Client: The target is a DUF2533 domain-containing protein from Bacillaceae: MSVHKGISDQLRQKNREISLFIQLDKEREAAITAAVDRCEANEPFTTDRINELASQINELAKQGSIPTRTYVTNAMIEEYVQKRR

The starting nanobody, numbered sequentially, is: EVQLVESGGGLVKPGGSLRLSCAASGFTVSSYAMAWFRQAPGKEREFVSAIEADFFINYADSVKGRFTISRDNAKNSLYLQMNSLRAEDTAVYYCAASRRNSRDGDYDYWGQGTLVTVSS

Here is the predicted structure of the unmutated complex.
Amino acid sequence: MSVHKGISDQLRQKNREISLFIQLDKEREAAITAAVDRCEANEPFTTDRINELASQINELAKQGSIPTRTYVTNAMIEEYVQKRR
Amino acid sequence: EVQLVESGGGLVKPGGSLRLSCAASGFTVSSYAMAWFRQAPGKEREFVSAIEADFFINYADSVKGRFTISRDNAKNSLYLQMNSLRAEDTAVYYCAASRRNSRDGDYDYWGQGTLVTVSS
Repeated sequence: MSVHKGISDQLRQKNREISLFIQLDKEREAAITAAVDRCEANEPFTTDRINELASQINELAKQGSIPTRTYVTNAMIEEYVQKRR
Repeated sequence: EVQLVESGGGLVKPGGSLRLSCAASGFTVSSYAMAWFRQAPGKEREFVSAIEADFFINYADSVKGRFTISRDNAKNSLYLQMNSLRAEDTAVYYCAASRRNSRDGDYDYWGQGTLVTVSS
């Protein structure tokens, strides 16, 4: 209702975007780790969850303040695991 | 011989920004897992960020959303863009590299460090 509220709304929106990015990226890191672990164990795995999270991050990044994330293929996970050996 | 040389540290006020660089020689940065660590006086060295493949980028919770790791393969360099700096970010920052993608943060090569001081 005041001019101070308008400025505060802009700051709150930016803070919400940063907070959401942090949560999404933490989940993406965990999903990558899970795919790597399954690949190392010679178990079936998918990158669907990784890419769902990357898509959400990239949509959020259109607002300007956060980085984007690369989509991930099974081959990329397999190559990463081979280099660990 | 593998060498990592950090630069870009300095004195900055809270809320400011700073960009650290790590020039690598003796290997190609795209072939190695690369990371930033930091050590404040009297504290243990702590993980800041790593890039192990184009897709496997990690950050410590304390810097996520404020710091961005990147690399430039043409210049064979690693970078850390640090925004919204706080006094708690004051530390010596180290560049590190490993031939293997590291699951535990074990790195074979370390730079000498560059000092970042965040102070009024």

Consultant: Every structure and binding outcome here is predicted rather than measured.

Client: The first design makes D54H and N101W in the binder. What happens?

Consultant: D54 in CDR2 grazes target T70, while N101 in CDR3 rests against target Y80 and K83 and hydrogen-bonds to Y80's backbone. Computed binding goes down sharply. No reliable pose emerges, so neither mutation can be singled out.

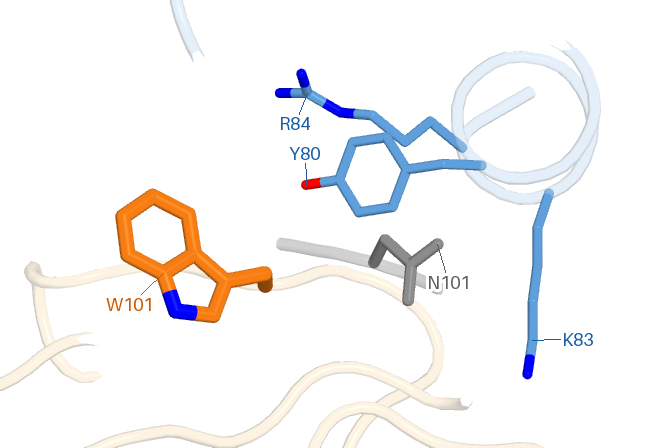
N101W beside target Y80, K83 and R84, with the old side chain gray, the new one orange and target residues blue. Here and below, any dashes link polar atoms that lie close in one sampled model; the description keeps to bonds found in a majority of the models.

Client: What about I57W with N101L?

Consultant: I57 in CDR2 makes a backbone hydrogen bond to target R28, and N101 bonds to target Y80. The modelled interaction gets weaker, with no dependable placement. Leucine's inability to form side-chain hydrogen bonds may matter, as may tryptophan's bulk.

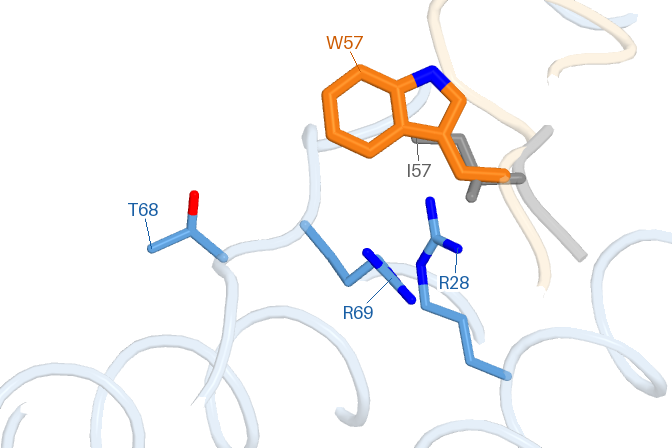
I57W near target R28, T68 and R69.

Client: And E52D with N58R, both in CDR2?

Consultant: E52 touches and hydrogen-bonds to target Y80, and N58 lies against target E29. Computed binding goes up, making this the running best. D52 keeps both Y80 contacts, R58 only brushes E29, and binder R103 gains a salt bridge to target D37. That charge pair may explain the gain.

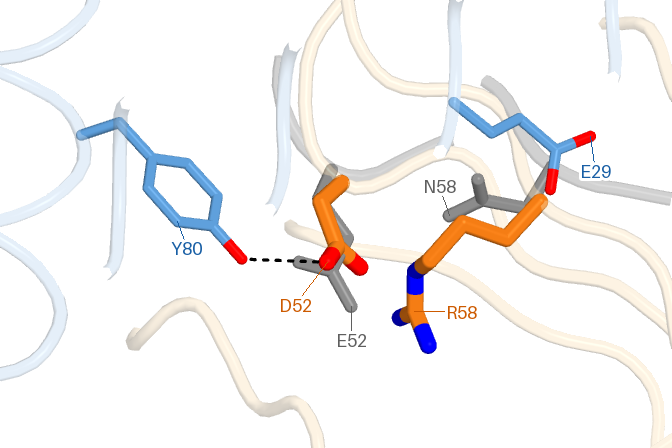
E52D and N58R with target E29 and Y80.

Client: From there, what do D52L and R103K do?

Consultant: D52 bonds to target Y80, while R103 in CDR3 pairs with target D37 and E40, close to the like-charged R84. The modelled interaction weakens. The nanobody sits differently, with L52 against target L11, K14, N15 and I18, and K103 skimming target R16. The lost polar contacts probably help specify the original site.

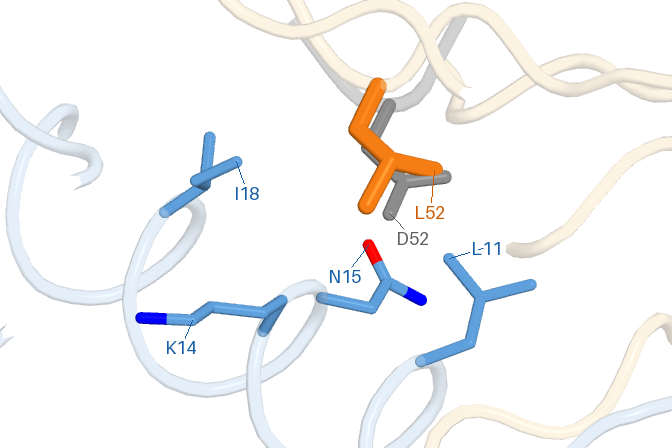
D52L with target L11, K14, N15 and I18.

Client: How about A53P with N101R?

Consultant: A53 in CDR2 has no consistent contact, and N101 now leans on target Y80, K83 and R84. Computed binding drops steeply, leaving the pose uncertain. Proline might distort CDR2, but this design cannot separate the mutations.

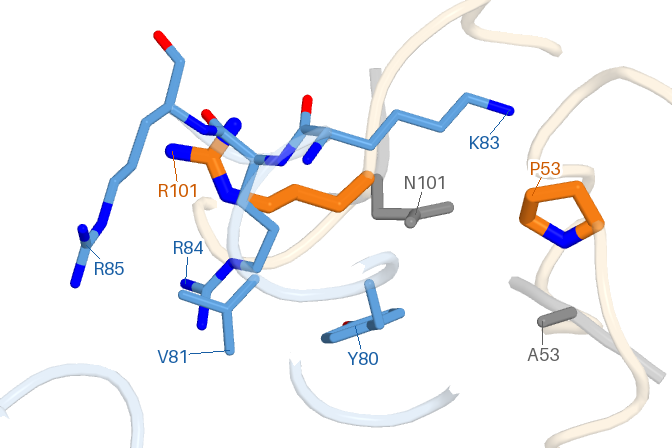
N101R and A53P near target Y80, K83 and R84.

Client: What if F55L and F56M come together?

Consultant: In CDR2, F55 nestles among target I32, V72, M76, I77 and Y80, with a backbone hydrogen bond to R28. F56 also covers I32 and Y80. The modelled interaction gets much weaker, and no convincing complex forms. Flexible aliphatic side chains may fill this hydrophobic patch less well than flat rings.

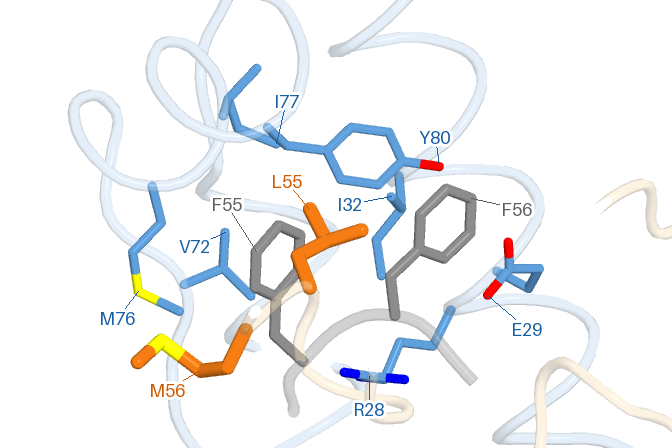
F55L and F56M among target I32, V72, M76, I77 and Y80.

Client: And F55Y with N101M?

Consultant: F55 occupies that patch, and N101 meets target Y80, K83 and R84. Computed binding falls far below the running best, without a trustworthy pose. Burying tyrosine's hydroxyl among nonpolar residues could be costly, though methionine may contribute too.

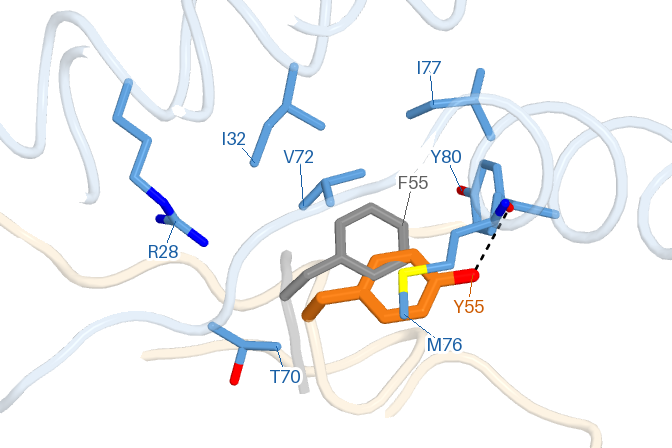
F55Y with target I32, V72, M76, I77 and Y80.

Client: What comes of R58H and R103Y?

Consultant: R58 has only glancing contact with target E29, whereas R103 forms salt bridges with target D37 and E40. There is a large loss of computed binding, and the placement is unresolved. Removing the positive charge facing those acids is a plausible cause.

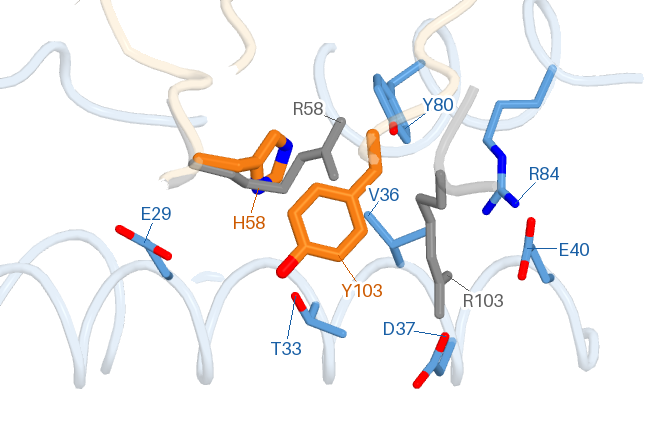
R103Y and R58H near target E29, D37, E40 and R84.

Client: How does F56E with R100S fare?

Consultant: F56 lies on target I32 and Y80. R100 in CDR3 touches target R85 and hydrogen-bonds to its backbone. The modelled interaction becomes far weaker. No pose is secure enough to interpret, but a carboxylate would presumably suit that nonpolar surface poorly.

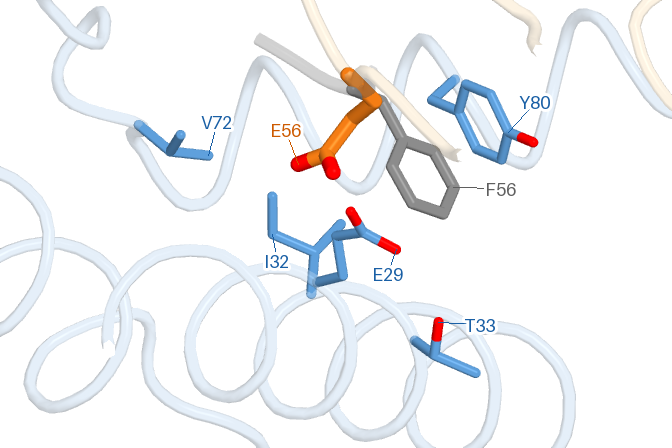
F56E beside target E29, I32 and Y80.

Client: What about D52E and R100E?

Consultant: D52 bonds to target Y80, and R100 to target R85. The modelled interaction gets stronger, and this becomes the running best. The restored E52 rests on Y80 and E100 on R85, both without those hydrogen bonds. Binder Y59 gains a backbone hydrogen bond to target E29, while framework K64 leaves target I22. An acid at 100 may better complement the target's positive K83, R84 and R85, although its effect is not isolated.

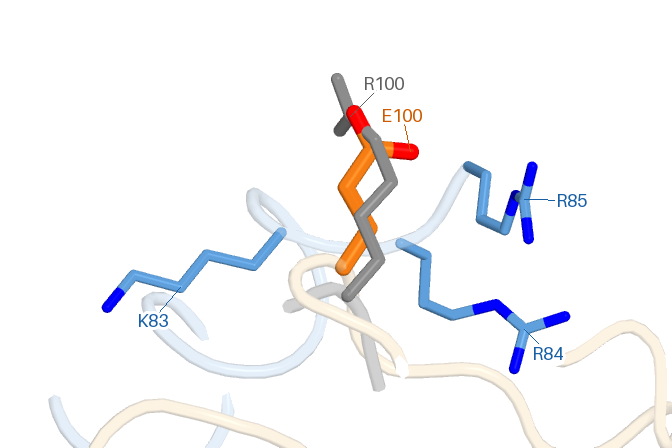
R100E alongside target K83, R84 and R85.

Client: On that background, what do E52L and E100N give?

Consultant: E52 contacts target Y80, and E100 target R85. Computed binding goes down. L52 stays on Y80, and N100 scarcely reaches target R84. Binder A53 gains contact with Y80, and F56 with target T33 and V36, but binder N101 loses its hold on Y80. The extra packing apparently cannot offset that loss and the removal of the acids.

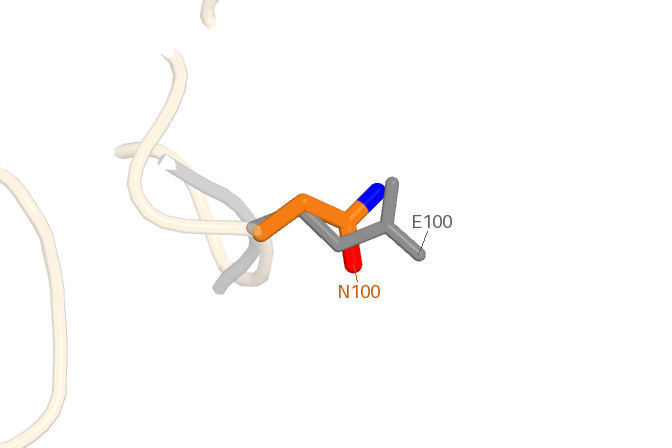
E100N, with no target residue near enough to draw.

Client: And E52I with F55N?

Consultant: Both old residues touch target Y80, and F55 also fills the adjoining hydrophobic patch. The modelled interaction weakens greatly, with no clear binding arrangement. Small, polar asparagine is probably a poor substitute for the ring, and isoleucine may add to the cost.

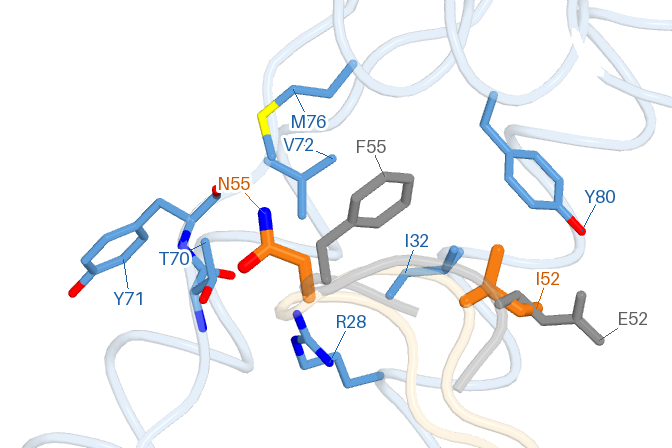
F55N and E52I near target I32, V72, M76 and Y80.

Client: What happens with E52V and Y59K?

Consultant: E52 sits against target Y80, and Y59 in CDR2 has its backbone bond to target E29. Computed binding goes down a long way, and no pose is credible. Lysine could in principle keep a backbone bond, so that contact does not explain the result.

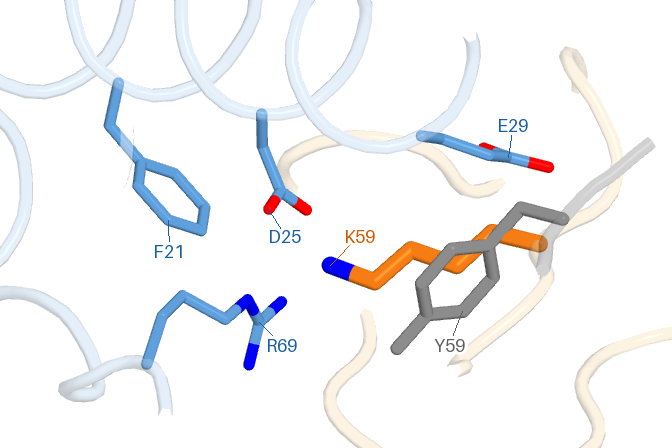
Y59K near target F21, D25, E29 and R69.

Client: How about Y59W with S98R?

Consultant: Y59 bonds to target E29, while S98 in CDR3 just brushes target R85. This design has a weaker modelled interaction. W59 only grazes target D25 and E29, and R98 approaches target R84. Binder N101 loses target Y80, and binder R103 loses its bridge to target D37. Repulsion between R98 and R84 may displace CDR3.

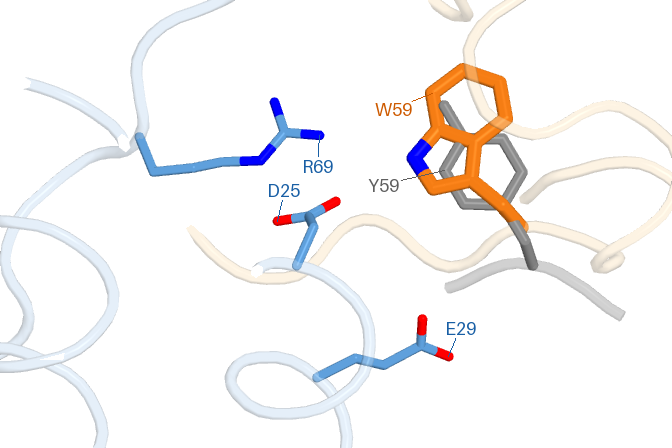
Y59W beside target D25, E29 and R69.

Client: And E52L with N101P?

Consultant: E52 touches target Y80, while N101 lies against target Y80 and K83 and hydrogen-bonds to both backbones. Computed binding falls sharply, with no settled pose. Proline lacks a backbone NH and restricts loop shape, which could disrupt that network.

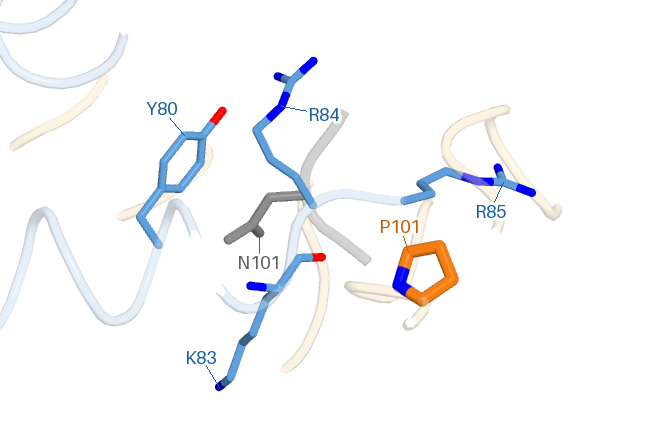
N101P with target Y80, K83, R84 and R85.

Client: What do F56Y and N101R do?

Consultant: F56 covers target I32 and Y80, and N101 holds target Y80 and K83. Computed binding goes up, giving a new running best. Y56 keeps the ring's contacts, adds target T33 and V36, and hydrogen-bonds to T33. R101 lies along target V36, E40, Y80 and R84 and forms salt bridges with D37 and E40.

Binder S31 and E52 gain backbone hydrogen bonds to target R84, and E52 bonds to Y80 again. Binder R58 loses target E29, and R103 its bridge to D37. The new polar contacts likely outweigh those losses. N101R also appears in the much poorer A53P design, so its value may depend on its surroundings.

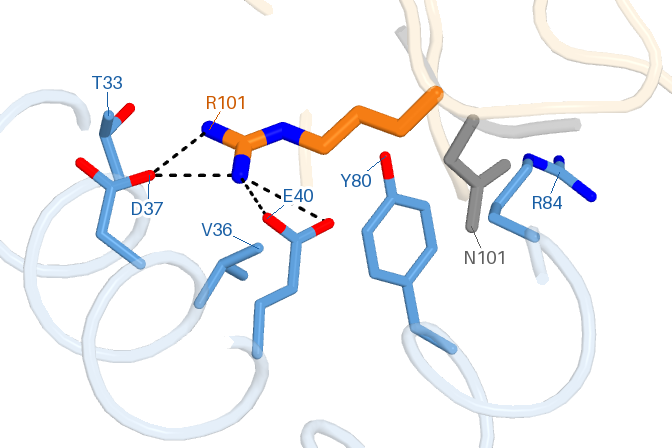
N101R among target V36, D37, E40, Y80 and R84.

Client: What about E52I with Y56F?

Consultant: E52 hydrogen-bonds to target Y80 and R84, while Y56 spans target I32, T33, V36 and Y80 and bonds to T33. The modelled interaction gets far weaker, with no reliable placement. Phenylalanine is compatible with earlier poses, which casts suspicion on isoleucine, though the missing hydroxyl may matter too.

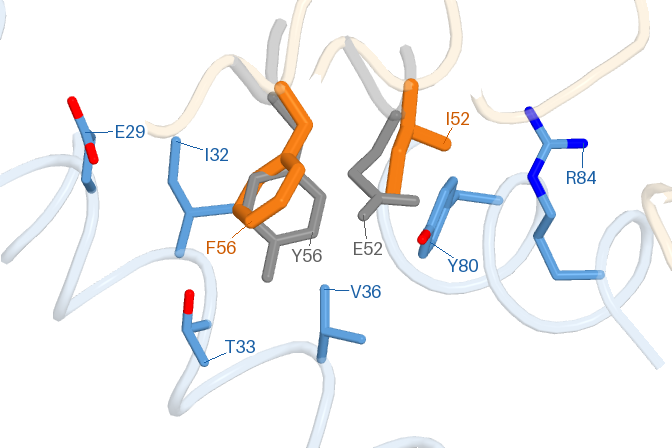
Y56F and E52I near target I32, T33, V36, Y80 and R84.

Client: Which design is best overall?

Consultant: The one carrying F56Y, N58R, R100E and N101R, with E52 as at the start. Its predicted interface is confident, and its computed binding is far stronger than the starting design's: EVQLVESGGGLVKPGGSLRLSCAASGFTVSSYAMAWFRQAPGKEREFVSAIEADFYIRYADSVKGRFTISRDNAKNSLYLQMNSLRAEDTAVYYCAASRERSRDGDYDYWGQGTLVTVSS

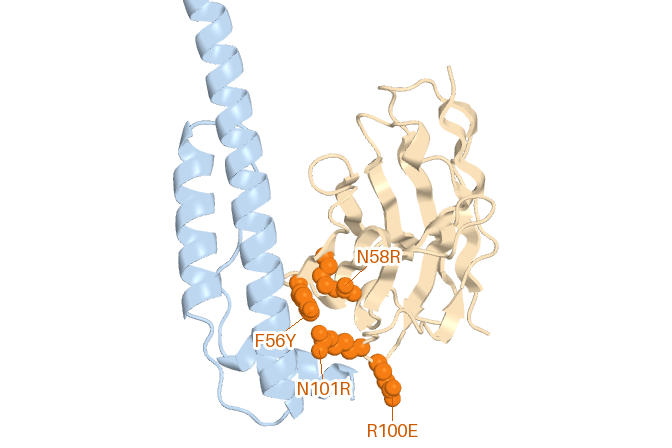
The whole final complex, with the target pale blue, the binder pale orange and side chains that differ from the start as orange spheres.

Client: So what does this target want from a binder?

Consultant: Since the mutations come in pairs, individual preferences are inferences. The predictions favor an aromatic CDR2 core: phenylalanine at 55 against target I32, V72, M76, I77 and Y80, and tyrosine at 56 reaching target T33. They favor an acid at 52 beside Y80, as every design with a hydrophobic residue there fares worse.

Around that core, they favor complementary charges: arginines at 101 and 103 for target D37 and E40, and glutamate at 100 near the target's basic end. Framework D61 pairs with target K26, and K64 with target D25 and E29, though neither is varied. The predictions argue against proline at 53 or 101, arginine at 98, replacing binder Y59, and giving up the rings at 55 and 56.